# Antibody Fv variants against the copper chaperone CopZ

The target is the copper chaperone CopZ from Bacillota: MKQKIAIEGMNCGHCSARIEKGLSEIDGVSNVDVSLENKEANVAFDESKVAINDLVNKIEDLGFTPTI

The starting Fv, numbered sequentially along each chain: VH: EVQLVESGGGLVQPGGSLRLSCAASGFTFSKYGMNWVRQAPGKGLEWVSWISLNGSVIYYADSVKGRFTISRDNAKNSLSLQMNSLRDEDTAVYYCARDGGRRPISTIAVWGQGTTVTVSS VL: DIQMTQSPSSVSASVGDRVTITCRASQGTGKFLAWYQQKPGKAPKFLIYAASNLQSGVPSRFSGSGSGTDFTLTISSLQPEDFATYYCLQYLGASDTFGGGTKVEIK

Predicted structure:
């Protein structure tokens, strides 16, 4: 499954690097593409292992405001 | 006022362990990423570790990976650093440090006064 | 890891002088560079974020500039209270890296 997530607050170098690493560490996530310019993440994942809310909670834990 | 107060420093032998604590007050602790930064005597600053708001994301400097464990307890407003397999080069003042407020200020902004760790035979 | 080279390692200047401190990164950091001031026996003080933005309460004689790999901190008119060591910090990646520090001494 692929999900685009809009991310508010992504104005720093930490933003893309930490979001990319944090989402990639979730078991069942296969690809993460974070765009600082577009303020979004595109996530490919196995929906039998990962719920969309797991992605949202991770981004919130990193200090950002995700929107689906 | 925002305060960070470190404790738990002391003298320890090489190979030993020590647990540092940092008590936070004056702000909503669970809304900020937290850091440990150290400074060896007469040397510069070295970033040690970072932990996310609820602790699900953690980074370490290569020099401490596998030996140090950062953790937080948001109910107690506390940050911790468990230091195992200590070496002479771990001798330093250890600072608890909070990330800046609202984005885009996503870097170390608030510092404690530090606690001293001495690793010596 | 991004390496930060700070220069000079020390500088001796008189009150009123213009002082410039340089940081060079081994890789481009965009504008994700901060500056800190540390006096002996004290915790560091946050001065500048995003290369050029002064933190609240920092005197306007401090300024920062640069992007990519080359950054400067400038004190336009050195004051006695500015005797300190200054550190840059890159915060582009998941890990942070401090520069080696520049000690500013007042003649």
């Amino acid at each position: 499954m692929k999900q685009k997530i809009a991310i508010e607050g992504m104005n720093c170098g930490h933003c893309s690097a930490r979001i990319e690493k944090g989402l990639s560490e979730i078991d069942g996530v296969s690809n993460v593409d974070v765009s600082l310019e577009n303020k979004e993440a595109n996530v490919a994942f196995d929906e039998s292992k990962v719920a969309i809310n797991d992605l949202v909670n991770k981004i919130e834990d990193l200090g950002f405001t995700p929107t689906i | 006022e925002v305060q960070l107060v470190e404790s738990g420093g002391g003298l320890v032998q090489p190979g030993g362990s020590l647990r540092l604590s940092c008590a936070a007050s004056g702000f909503t602790f669970s809304k900020y990423g937290m850091n440990w930064v150290r400074q060896a005597p007469g040397k510069g600053l070295e970033w040690v570790s970072w932990i996310s708001l609820n602790g699900s994301v953690i980074y370490y400097a290569d020099s401490v990976k596998g030996r140090f464990t950062i953790s937080r307890d948001n109910a107690k407003n506390s940050l911790s650093l468990q230091m195992n397999s200590l070496r002479d080069e771990d001798t330093a003042v250890y600072y608890c440090a909070r990330d800046g407020g609202r984005r885009p200020i996503s870097t170390i902004a608030v510092w404690g006064q530090g606690t001293t760790v001495t690793v010596s035979s | 890891d991004i390496q930060m080279t700070q220069s000079p390692s020390s500088v001796s200047a008189s009150v009123g002088d213009r002082v410039t401190i340089t940081c060079r990164a081994s890789q481009g950091t965009g504008k994700f560079l901060a500056w800190y001031q540390q006096k002996p026996g004290k915790a560091p003080k946050f001065l500048i974020y995003a290369a050029s933005n002064l933190q609240s309460g920092v005197p306007s004689r401090f300024s920062g500039s640069g992007s990519g790999t080359d950054f400067t901190l400038t004190i336009s008119s050195l004051q006695p209270e500015d005797f300190a060591t200054y550190y840059c910090l890159q915060y582009l990646g998941a890990s942070d890296t401090f520069g080696g520090g520049t000690k500013v001494e007042i003649k």

All structures here are predicted, and the binding outcomes are computed from them rather than measured.

## Heavy CDR-H2 at target Asp61

The first variant is heavy S52D. In the starting design, which serves as the initial reference, heavy Ser52 sits against target Asp61 and hydrogen-bonds to it. The mutation is predicted to be severely damaging, and it is not kept. No reliable binding mode emerges, so there are no new contacts to inspect. The likely problem is that a hydroxyl able to donate a hydrogen bond becomes a carboxylate facing another carboxylate.

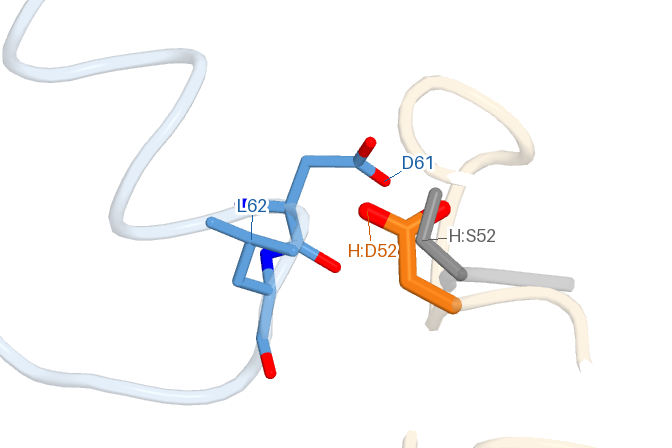
Heavy S52D overlaid on the reference pose near target Asp61 and Leu62, with the old side chain gray, the new one orange and target residues blue. The close-ups each come from a single predicted structure, whose polar contacts are dashed; only those that persist from model to model count as bonds in the text.

Two residues along, heavy N54I replaces an asparagine that lies against target Asp61 and bonds to it through both side chain and backbone. This is predicted to be neutral, and the reference stays. Heavy Ile54 loses the side-chain hydrogen bond but retains the backbone bond and the packing, which suggests that the asparagine's amide is dispensable.

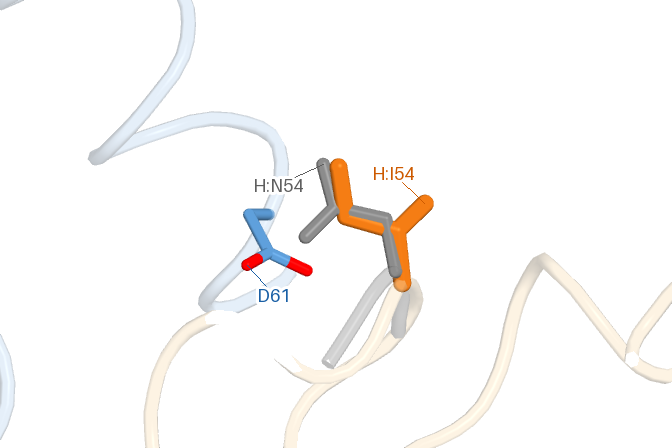
Heavy N54I beside target Asp61.

## The light chain at target Asn11 to His14

Light F32N and L92F come as a pair. Light Phe32 in CDR-L1 covers target Asn11, Cys12 and Gly13, while light Leu92 in CDR-L3 rests on target Gly13 and shares a main-chain hydrogen bond with His14. The pair is predicted to strengthen binding and becomes the reference.

Light Asn32 now contacts only target Cys12, and light Phe92 preserves the leucine's interactions. Elsewhere, light Tyr91 picks up target Cys12 as heavy Ser106 loses its packing there, and light Asp96 forms a salt bridge with target Arg18. Moving the aromatic bulk from one loop to the other may seat the light chain better, but neither mutation can be credited alone.

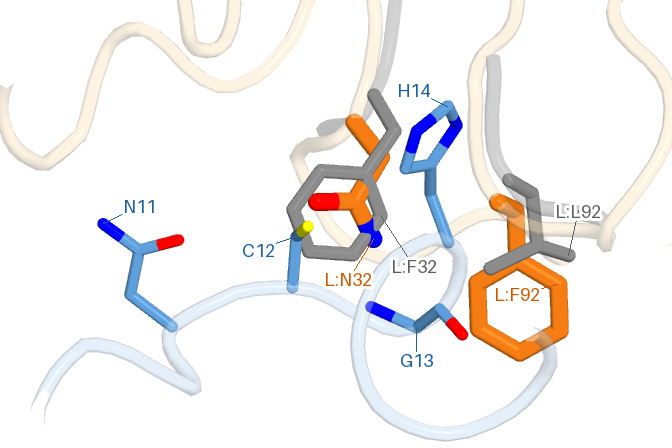
Light F32N and L92F with target Asn11, Cys12, Gly13 and His14.

## CDR-H2 and the neighboring CDR3 loops

Heavy L53E alters a leucine whose side chain lies over target Asp61 and Gly63 and whose backbone hydrogen-bonds to Asp61. The calculation strongly disfavors it and gives no dependable pose, so the leucine stays. Glutamate could in principle make the same backbone bonds. The probable costs are the loss of nonpolar packing and a negative charge close to target Glu60 and Asp61.

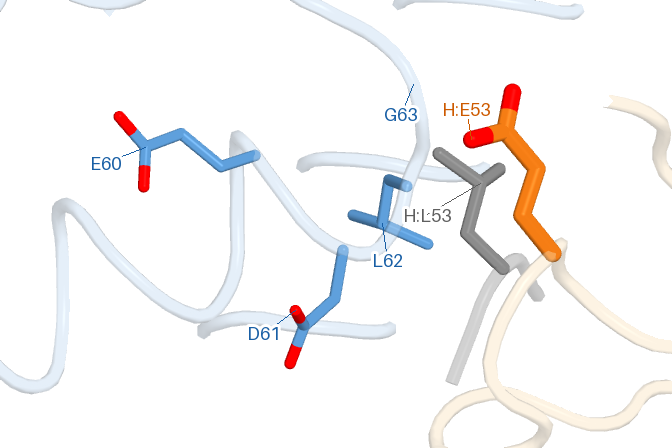
Heavy L53E with target Glu60, Asp61, Leu62 and Gly63.

The next variant combines heavy S52H and Y59W. The serine bonds to target Asp61, and the tyrosine lies along target Arg18 and Lys21, with a hydrogen bond to the Arg18 backbone. Together they are predicted to weaken binding greatly, and both are dropped. The Fv cannot be placed with confidence. Both side chains grow, so crowding is plausible, although their separate effects are unknown.

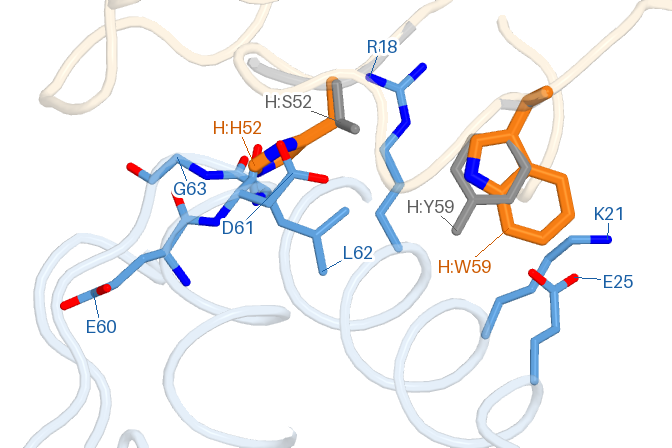
Heavy S52H and Y59W overlaid on the reference pose, with target residues including Arg18, Lys21, Asp61 and Leu62.

Heavy R103L with light G93R removes an arginine from CDR-H3 and adds one to CDR-L3. Heavy Arg103 leans on target Gly9, whereas light Gly93 only grazes target His14 and Ala17. The combination is predicted to be tolerated, with no real gain, and is not carried forward. Heavy Leu103 still meets target Gly9, and light Arg93 remains as peripheral as the glycine. In this background, the contact with Gly9 appears not to need a positive charge.

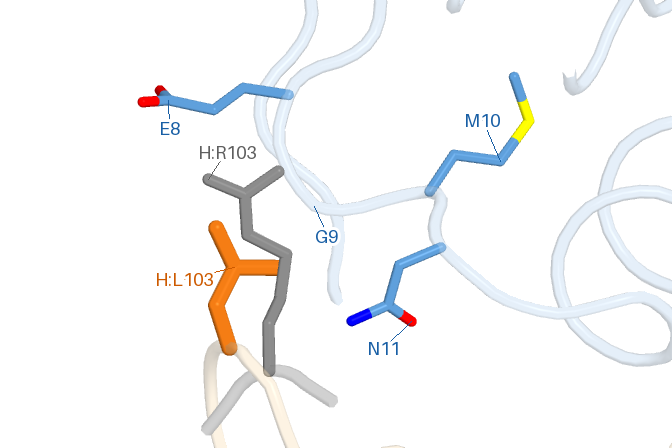
Heavy R103L with target Glu8, Gly9, Met10 and Asn11.

Heavy S52N and N54S exchange a serine and an asparagine that both hydrogen-bond to target Asp61. The swap is predicted to be highly deleterious and is discarded. It yields no trustworthy complex, even though the loop's composition is unchanged. Since heavy position 54 accepts isoleucine, suspicion falls on the larger residue at 52, but that remains an inference. Polar groups probably need the right reach as well as the right chemistry.

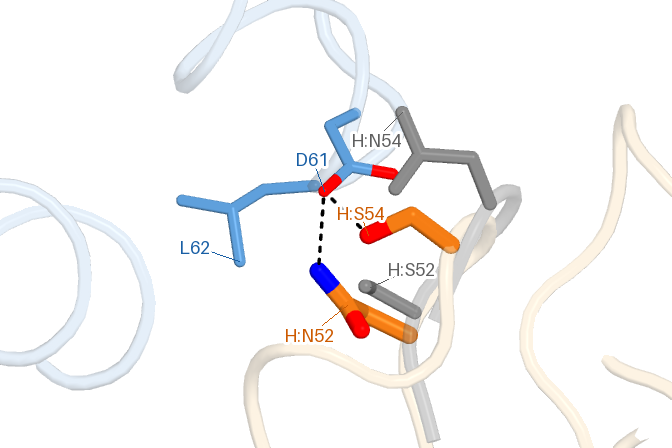
Heavy S52N and N54S beside target Asp61 and Leu62.

In CDR-L3, light Y91H is paired with light A94L. The tyrosine contacts target Cys12 and His14 and bonds to His14 through its backbone, while the alanine's backbone bonds to target Arg18. This variant is predicted to diminish binding sharply, leaving the reference unchanged. Its placement is too uncertain to show new contacts. A smaller, more polar ring might cover target His14 less well, or the bulkier leucine might displace the loop's backbone.

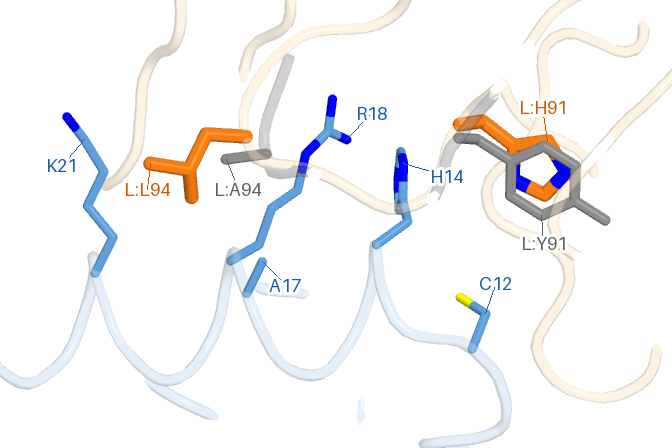
Light Y91H and A94L overlaid on the reference pose near target Cys12, His14, Ala17, Arg18 and Lys21.

Back in CDR-H2, heavy L53S and S56E change the leucine over target Asp61 and Gly63 and a serine that hydrogen-bonds to both target Lys58 and Asp61. The pair is heavily disfavored by the calculation and is set aside, with no credible binding geometry. Glutamate might seem a good partner for the lysine, but it would also lie near the aspartate. That repulsion, the loss of the leucine's packing, or both could be responsible.

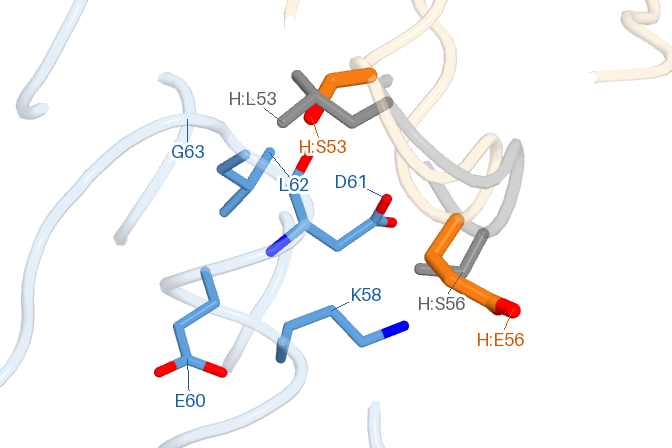
Heavy L53S and S56E overlaid on the reference pose near target Lys58 and Glu60 through Gly63.

Heavy W50K comes with heavy G55L. The tryptophan spans target Arg18 and Leu62, and the glycine just brushes target Asp61. The variant is predicted to weaken binding and is not retained. The modelled Fv adopts a different pose, in which heavy Lys50 makes only faint contact with target Asn53, as does heavy Leu55 with target Glu60. Lysine presumably cannot replace a broad ring next to a positive arginine, and losing the glycine may also strain the turn.

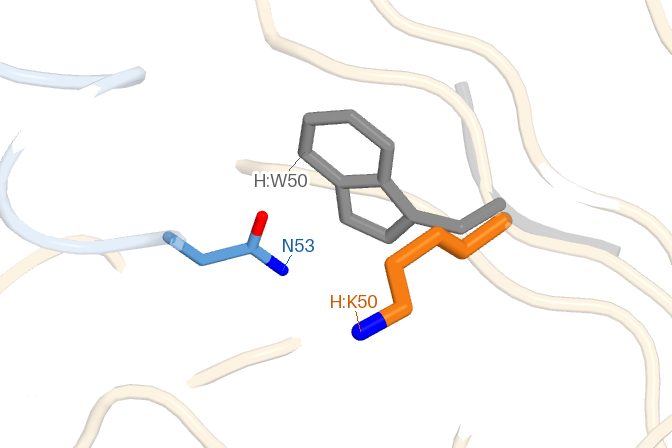
Heavy W50K near target Asn53, with the reference binder overlaid on the variant's pose.

Heavy L53D again changes the leucine that covers target Asp61 and Gly63, this time to the shorter acid. It is predicted to be very damaging, so the leucine remains. No pose is well supported. All the replacements tried here give up a nonpolar side chain, and all those variants add negative charge to a loop facing an acidic patch, so either feature may matter.

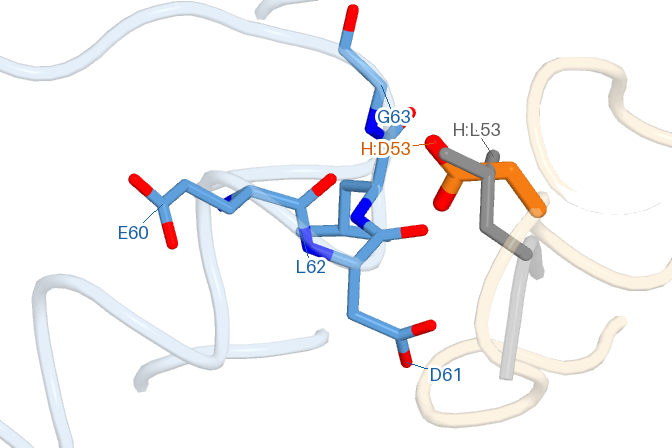
Heavy L53D overlaid on the reference pose beside target Glu60, Asp61, Leu62 and Gly63.

Heavy S52N is next combined with heavy Y59W, replacing the serine at target Asp61 and the tyrosine along target Arg18 and Lys21. The calculation strongly disfavors this pairing, and it is dropped. There is no reliable complex to examine. Every variant that enlarges heavy Ser52 fares badly, which fits a tight space at target Asp61, though the tryptophan is never tested alone and may contribute.

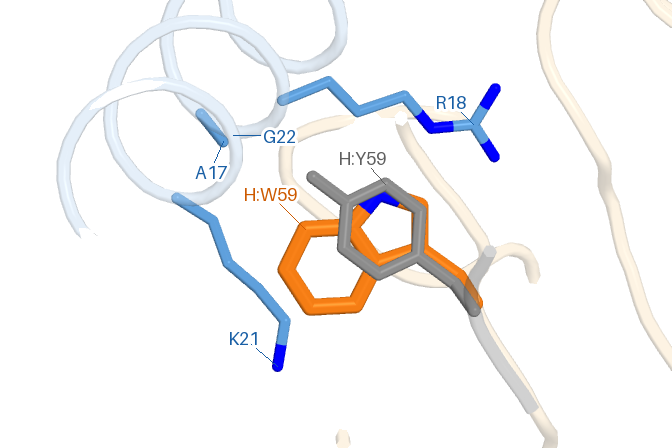
Heavy Y59W overlaid on the reference pose near target Ala17, Arg18, Lys21 and Gly22.

## Along the target from Cys12 to Gly22

Heavy Y59S, by itself, removes the ring that lies against target Arg18 and Lys21, along with its hydrogen bond to the Arg18 backbone. The mutation is predicted to be beneficial, and this variant becomes the reference.

Heavy Ser59 hardly reaches target Lys21, and the gains appear elsewhere. Heavy Asp99 forms a salt bridge with target Arg18, and the backbone of heavy Ser56 bonds to target Lys58. Packing is lost between heavy Asn54 and target Asp61, and between light Tyr91 and target Cys12. One reading is that the tyrosine, despite its own contacts, keeps the arginine from a better arrangement.

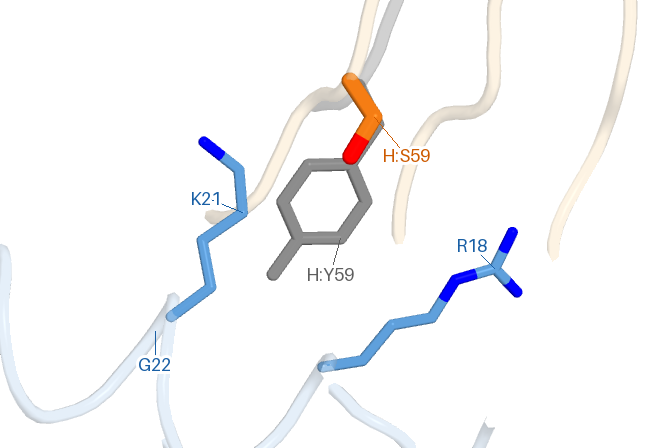
Heavy Y59S with target Arg18, Lys21 and Gly22.

Heavy G33I and S106D alter two positions with little direct involvement. The CDR-H1 glycine has no consistent target contact, and the CDR-H3 serine only skims target Cys12, His14 and Cys15. The pair is predicted to boost binding and is carried forward as the reference.

Heavy Ile33 now presses against target Arg18, heavy Asp106 meets target Cys15, and heavy Val57 gains contact with target Lys58. Filling unused space is the likely benefit, with isoleucine offering a nonpolar surface for the arginine's long side chain. The aspartate shows no salt bridge, and the share due to each mutation is unresolved.

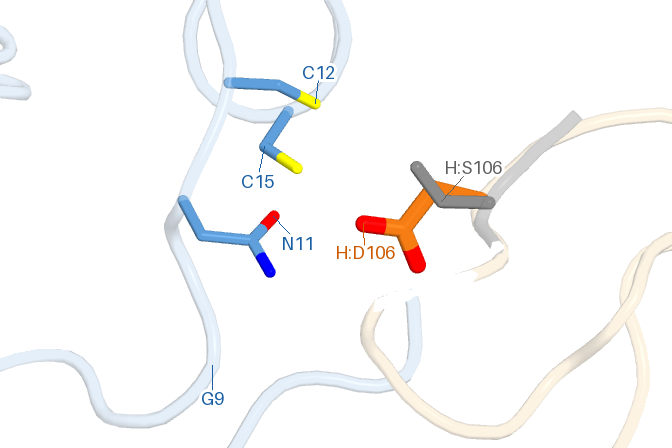
Heavy S106D with target Gly9, Asn11, Cys12 and Cys15.

Heavy I33A and R103L follow. The isoleucine rests on target Arg18, and in this reference heavy Arg103 both touches target Gly9 and hydrogen-bonds to the backbone of target Gly63. The variant is predicted to be strongly deleterious and is not kept.

Heavy Ala33 has no persistent contact, and heavy Leu103 touches target Gly9 and Asn11 without the bond to Gly63. Heavy Val57 loses target Lys21, although light Asp96 gains a salt bridge with target Arg18. The earlier tolerance of R103L points toward the missing isoleucine, but heavy Arg103 had no such hydrogen bond to lose then, so both mutations may count.

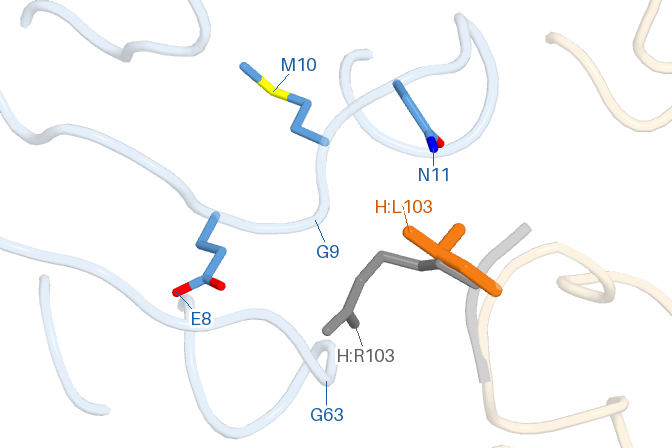
Heavy R103L with target Glu8 through Asn11 and Gly63.

Heavy V57T is paired with heavy S59Y. The valine nestles among target Lys21, Gly22, Lys58 and Leu62, while the serine is at the edge of Lys21. This combination is predicted to diminish binding greatly, so the reference holds.

Heavy Thr57 hydrogen-bonds to target Lys58 but keeps its packing only with Leu62, and heavy Tyr59 lies against target Lys21. Heavy Asn54 gains a bond to target Asp61, yet heavy Ser56 loses its backbone bond there and its packing with target Lys58. The backbone bond from heavy Ile58 to target Lys21 also disappears. A nonpolar residue probably suits the spot between the two helices better, though the returning tyrosine may explain part of the loss.

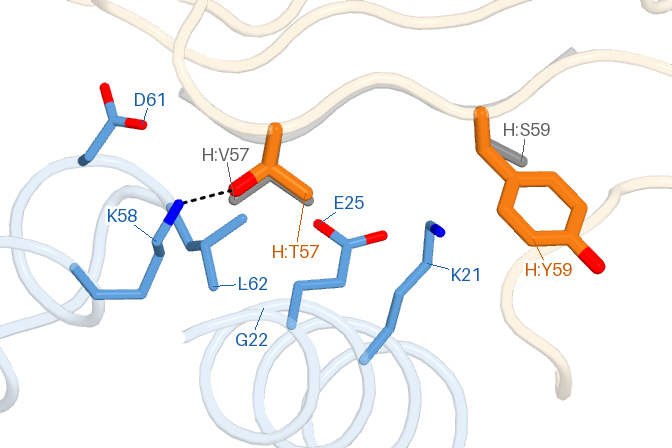
Heavy V57T and S59Y with target residues including Lys21, Gly22, Lys58 and Leu62.

Heavy S59Y with light N32F restores two starting residues. The serine makes only marginal contact with target Lys21, and the asparagine sits on target Cys12. The variant is disfavored by the calculation and is not adopted.

Heavy Tyr59 contacts target Lys21, and light Phe32 covers target Cys12 and Gly13. The main-chain bond with target His14 shifts from light Phe92 to light Tyr91, and light Asp96 gains a bond to that histidine. Meanwhile, heavy Ile33 loses target Arg18, and heavy Ile58 again loses its bond to target Lys21. That bond vanishes in both variants that restore the tyrosine, suggesting that the ring hinders close approach to the helix.

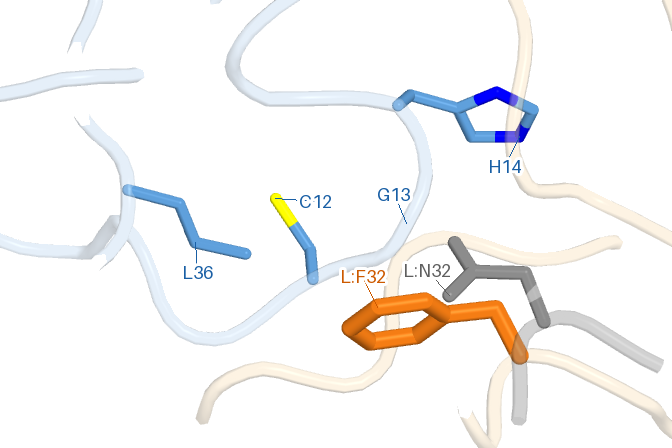
Light N32F with target Cys12, Gly13, His14 and Leu36.

## The interface as a whole

The best design carries heavy G33I, Y59S and S106D with light F32N and L92F, and it is predicted to bind far better than the start.

Its sequence: VH: EVQLVESGGGLVQPGGSLRLSCAASGFTFSKYIMNWVRQAPGKGLEWVSWISLNGSVISYADSVKGRFTISRDNAKNSLSLQMNSLRDEDTAVYYCARDGGRRPIDTIAVWGQGTTVTVSS VL: DIQMTQSPSSVSASVGDRVTITCRASQGTGKNLAWYQQKPGKAPKFLIYAASNLQSGVPSRFSGSGSGTDFTLTISSLQPEDFATYYCLQYFGASDTFGGGTKVEIK

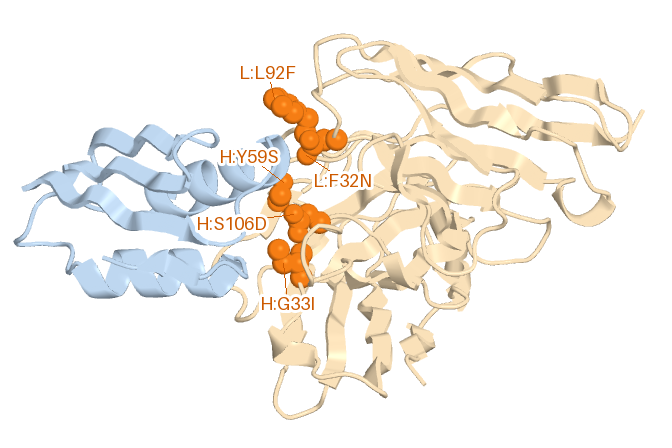
The whole final complex, with CopZ pale blue, the Fv pale orange and the side chains that differ from the start as orange spheres.

The predictions favor a CDR-H2 that surrounds target Asp61 with backbone hydrogen bonds and small hydroxyl side chains at heavy 52 and 56. Nonpolar packing comes from heavy Trp50, Leu53 and Val57, while heavy 54 accepts either asparagine or isoleucine. Around target Arg18, the preferred arrangement has a small residue at heavy 59, a substantial aliphatic side chain at heavy 33 and a salt bridge from heavy Asp99.

Along target Cys12 to Cys15, the favored combination is light Asn32, aromatic residues at light 91 and 92, and heavy Asp106, with the CDR-L3 backbone holding target His14. Many of these preferences rest on paired mutations, so they are best treated as combinations. The calculations argue against adding acids near target Asp61, enlarging heavy 52, placing a large ring at heavy 59, or trading the heavy chain's nonpolar contacts for polar ones.